A minibinder against a RidA family protein from Kribbella

A leucine on a surface helix, one turn from an aspartate, marked the binding site on the target, a RidA family protein from Kribbella. Every structure and outcome described here was predicted by computation, and none was measured.

Target sequence: MTISRTNPDGLHSTPGYHHVTKVQADTLIYLAGQCPLAPSGDLAEGGLNGQTAQVIDNILTALAAAGAGPDDVVRTVIYVNSSDRDELGAVWTQLNESPLAPAFASASTLLGVAQLGFTGQLVEIDVTAAL

Starting binder, 84 residues: QKSENYTYTLTPKVVDSRKKGKMGILIMYIYDKNGKFYASPRVYVTPKGTIYYLYASDDKPLSDEAKKIFYDAMEKFVEEVKKQ

The binder laid four strands across the target's Leu60 and Asp57. Each round mutated the incumbent, the best binder so far.

Round 1. Ile27→Val + Tyr44→Leu + Tyr55→Arg gave a much poorer predicted binder. Ile27 had touched target Asp57, Tyr44 had hydrogen-bonded to it, and loop residue Tyr55 had rested on target Asn49, Ala53 and Gln94. Leucine cannot supply that hydrogen bond, but the variant could not be placed reliably, leaving the cause uncertain.

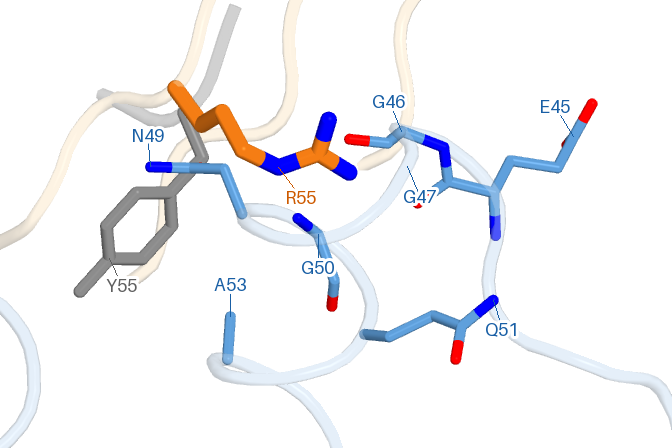
Tyr55→Arg overlaid on the earlier pose, with the old side chain gray, the new one orange and target residues, including Asn49 and Ala53, blue. In every panel, a dashed line is a polar contact in that particular model; the text counts only contacts that most of the models share.

Round 2. The predicted effect of Lys20→Glu + Ile25→Lys + Tyr55→His was strongly negative. No dependable complex emerged. On the second strand, Lys20 had paired with target Asp72 and Ile25 had touched target Leu60, so charge repulsion and a charge beside a hydrophobic patch were both plausible penalties.

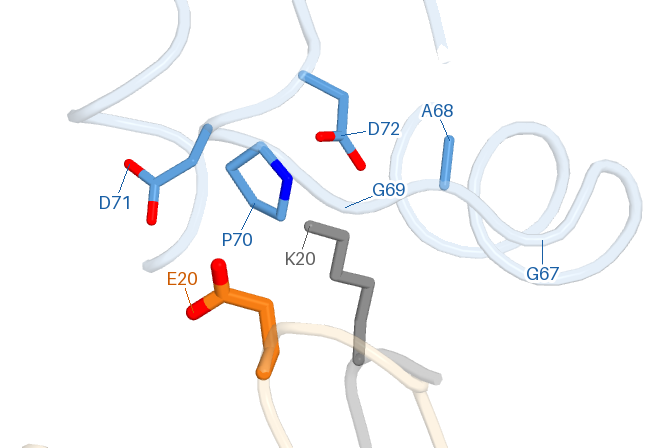
Lys20→Glu with target Asp71 and Asp72.

Round 3. Tyr44→Met + Tyr53→Asn made a far poorer predicted binder, with no trustworthy placement. Tyr44, on the third strand, had covered target Leu60 and Pro99 while bonding to Asp57; methionine could offer only the nonpolar part. Tyr53, on the fourth, had bonded to the backbone of target Glu97, perhaps beyond asparagine's reach.

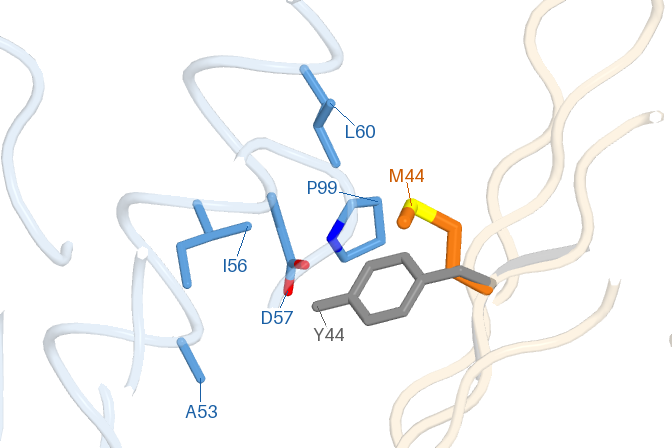
Tyr44→Met overlaid on the earlier pose, with target Asp57, Leu60 and Pro99.

Round 4. For Tyr44→Met + Tyr53→Gln, the predicted effect was also strongly negative, and the pose unresolved. A longer amide at position 53 brought no rescue, suggesting that one or both tyrosines supplied something these flexible replacements lacked.

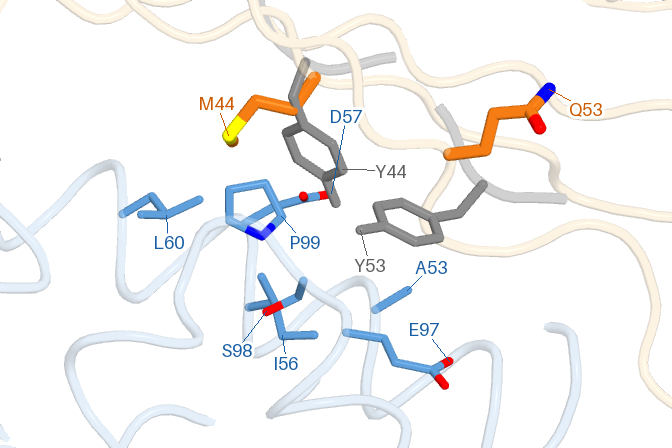
Tyr44→Met + Tyr53→Gln with target Asp57, Leu60, Glu97 and Pro99.

Round 5. Ile25→Val + Phe37→Leu + Tyr55→Phe yielded a poorer predicted binder. Val25 lost target Leu60, Leu37 kept target Glu45 but lost Gly46, and Phe55 retained only target Asn49. Binder Tyr53 gained target Gln94, but the three smaller side chains probably thinned the packing overall.

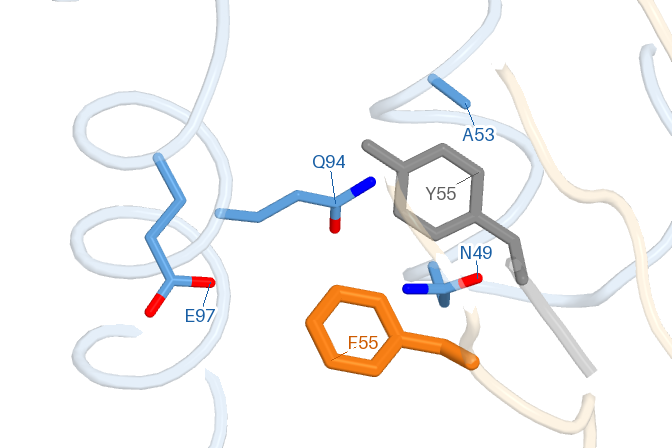
Tyr55→Phe with target Asn49, Ala53 and Gln94.

Round 6. Lys13→Tyr + Tyr44→Arg + Ala56→Val had a large negative predicted effect. Lys13, on the first strand, had hydrogen-bonded to target Thr61, while Ala56 had no stable partner. Arginine at 44 might in principle pair with target Asp57, but no credible arrangement was found.

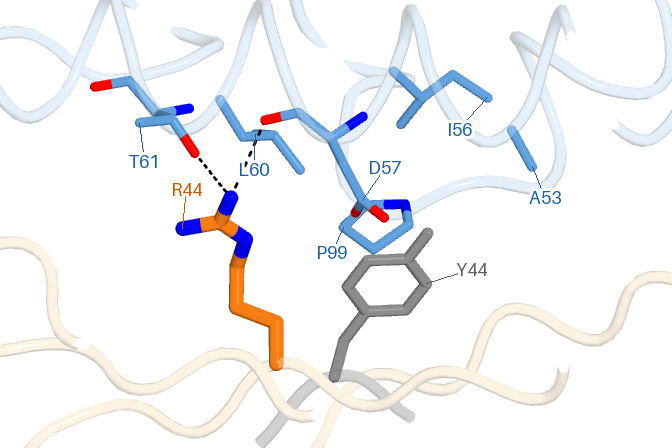
Tyr44→Arg with target Asp57, Leu60 and Pro99.

Round 7. With Phe37→Arg + Tyr44→Val, the design was a much poorer predicted binder and its position uncertain. It gave up one ring lying on the target's Glu45–Gly46 loop and another covering its Leu60 and Pro99; either loss could have been responsible.

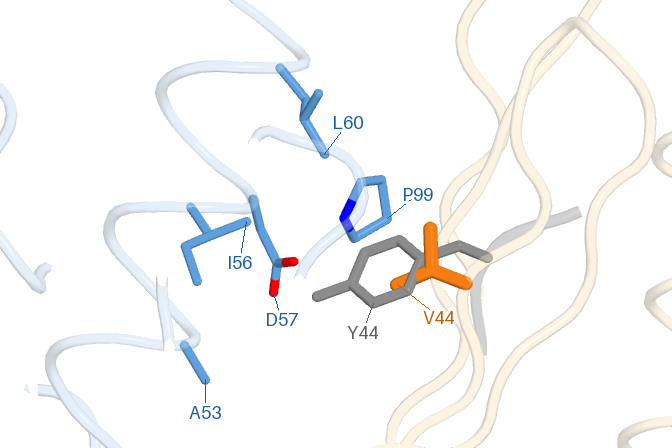
Tyr44→Val overlaid on the earlier pose, with target Asp57, Leu60 and Pro99.

Round 8. Val15→Ile + Leu54→Gln gave a much better predicted binder, which replaced the starting design as incumbent. On the first strand, the larger Ile15 reached target Leu60 as well as Thr61. On the fourth, where leucine had made no lasting contact, binder Gln54 hydrogen-bonded to both side chain and backbone of target Gln94. Binder Tyr52 also settled onto target Glu97, Ser98 and Pro99. Together these gains apparently outweighed lost hydrogen bonds to target Thr61 and Glu45.

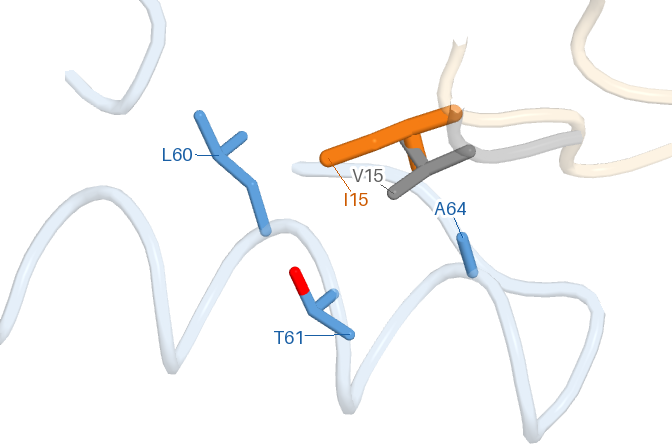
Val15→Ile with target Leu60, Thr61 and Ala64.

Round 9. The predicted effect of Tyr52→Trp + Ala56→Ser was sharply negative. Trp52 lost the tyrosine's hold on the target's Glu97–Pro99 stretch, possibly through excess bulk. Ser56 only grazed target Asn49, to which alanine's backbone had bonded, and binder Gln54 lost its bond to the backbone of target Gln94.

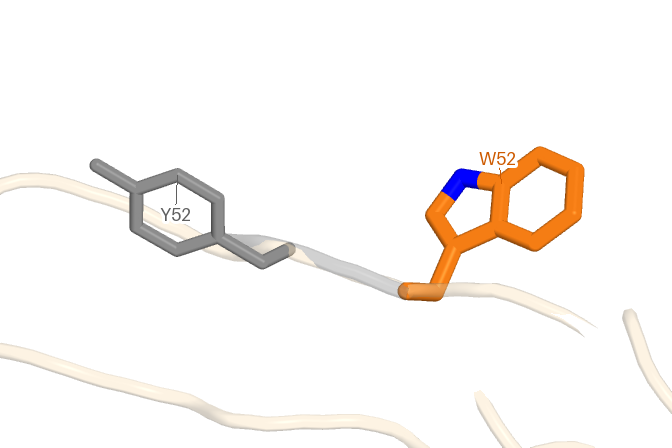
Tyr52→Trp, with the old binder overlaid on the new pose.

Round 10. Ser17→His + Phe37→Leu produced a far poorer predicted binder. His17 kept target Ala64 and added a bond to the backbone of target Ala68, while Leu37 again lost target Gly46. With further polar contacts gained elsewhere, the interface did not readily explain so large a decline.

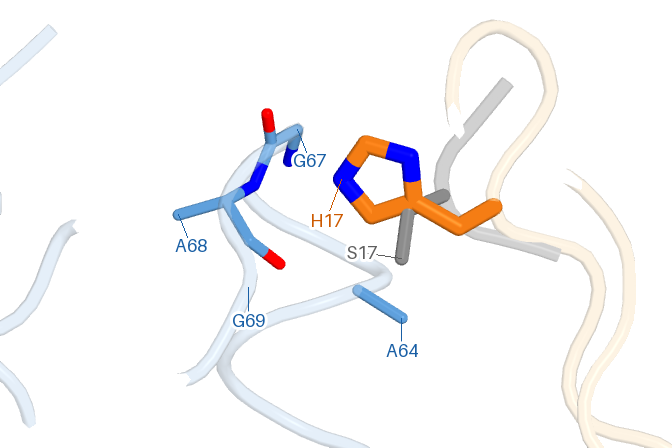
Ser17→His with target Ala64 and Ala68.

Round 11. Ile15→Thr + Tyr52→Thr + Ser57→Tyr was strongly negative in predicted effect, leaving no reliable pose. The small, polar threonines probably sacrificed packing on target Leu60 and Pro99, and tyrosine may have disturbed the loop where Ser57's backbone had bonded to target Asn49.

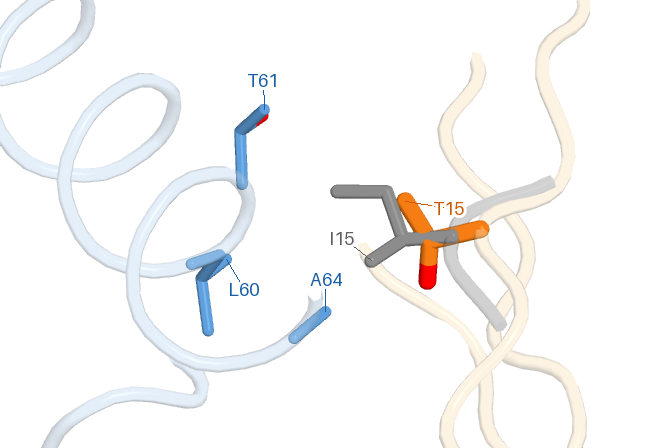
Ile15→Thr overlaid on the earlier pose, with target Leu60 and Thr61.

Round 12. Lys13→Arg + Ser17→Phe + Tyr31→Asn made a better predicted binder, and all three mutations were carried forward. Where serine had touched only target Ala64, Phe17 extended from the first strand over target Leu60, Ala64, Gly69 and Pro70, a largely nonpolar surface suited to a ring. Arg13 restored a hydrogen bond to target Thr61, and position 31 stayed out of contact. Either gain may have contributed.

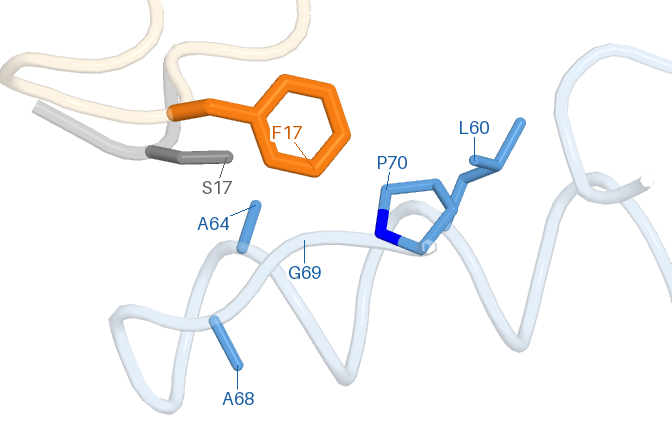
Ser17→Phe with target Leu60, Ala64, Gly69 and Pro70.

Round 13. Met23→Leu + Tyr29→Lys + Ser40→Glu had an essentially neutral predicted effect, so the incumbent stood. Leu23 preserved methionine's contacts with target Leu60 and Pro99, and Glu40 found no partner. Lys29 formed a salt bridge with target Glu45, perhaps offset by binder Tyr44 slipping off target Leu60.

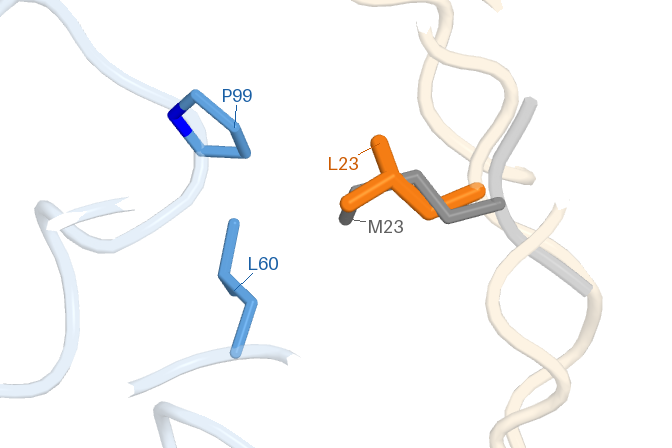
Met23→Leu with target Leu60 and Pro99.

Round 14. For Gly24→His + Tyr29→Lys + Asp58→Gly, the predicted effect was positive, and the variant became the incumbent. On the second strand, Lys29 again paired with target Glu45, replacing an unengaged tyrosine, while His24 made no lasting contact. Asp58 had rested on target Gly46, which Gly58 merely brushed. Removing an acid near target Glu45 may have complemented the salt bridge, though neither mutation was tested alone.

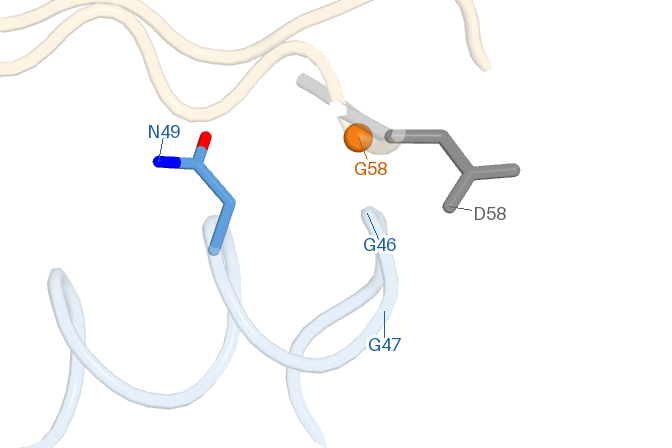
Asp58→Gly with target Gly46, Gly47 and Asn49.

Round 15. Met23→Phe + Ser57→Gly resulted in a much poorer predicted binder. Phe23 still met target Leu60 and Pro99, and Gly57 kept the backbone bond to target Asn49, although binder Phe17 shifted from target Pro70 toward Leu63 and Ala68. Crowding or a looser loop was conceivable, but the contacts gave no clear explanation.

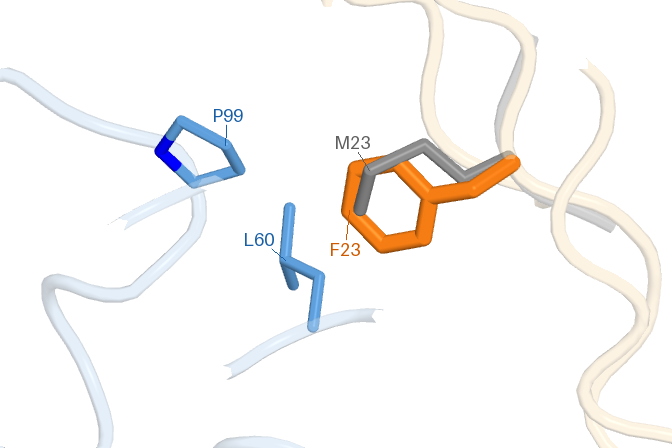
Met23→Phe with target Leu60 and Pro99.

Round 16. Lys20→His + Tyr44→Ile + Ala56→Gln had a strongly negative predicted effect. His20 lost the salt bridges to target Asp71 and Asp72, and Ile44 kept target Pro99 but lost Asp57 and Leu60. Gln56 traded a backbone bond to target Asn49 for packing on Gly50 and Ala53, while binder Gln54 parted from target Gln94. The combined loss of polar anchors was the likely cause.

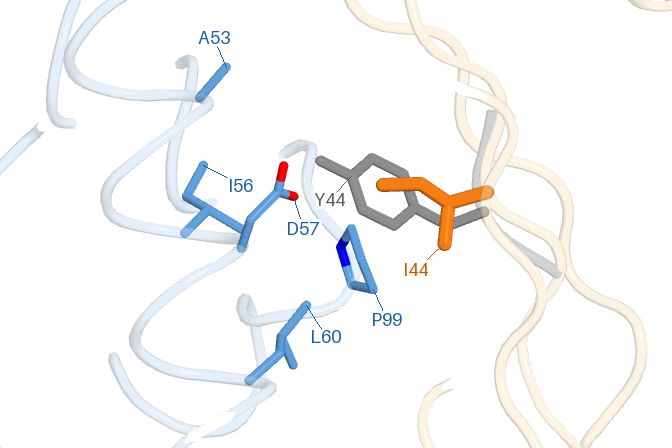
Tyr44→Ile with target Asp57, Leu60 and Pro99.

The best design came from round 14. It combined the mutations of rounds 8, 12 and 14 and was a far better predicted binder than the start, with a confidently modelled interface.

Final sequence: QKSENYTYTLTPRVIDFRKKGKMHILIMKINDKNGKFYASPRVYVTPKGTIYYQYASGDKPLSDEAKKIFYDAMEKFVEEVKKQ

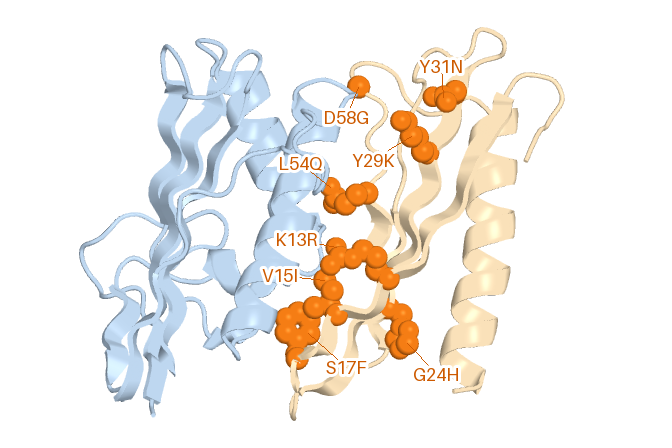
The final complex, with the target pale blue, the binder pale orange and side chains that differ from the start as orange spheres.

The predictions favored hydrophobic cover for target Leu60, supplied by binder Ile15, Phe17, Tyr44 and a nonaromatic side chain such as methionine at 23, with Tyr52 over target Pro99. Around this core they favored matched polar groups: Tyr44 and Arg42 for target Asp57, Gln54 for target Gln94, Arg13 for target Thr61, lysines at 20 and 29 for the target's outlying acids, and backbone bonds from 56 and 57 to target Asn49. They disfavored every variant that replaced binder Tyr44, Tyr52, Tyr55, Phe37, Lys20 or Ala56. Although those mutations always came with others, the pattern argued against removing interface rings, giving up positive charge opposite the acids, or altering the loop at 55–57.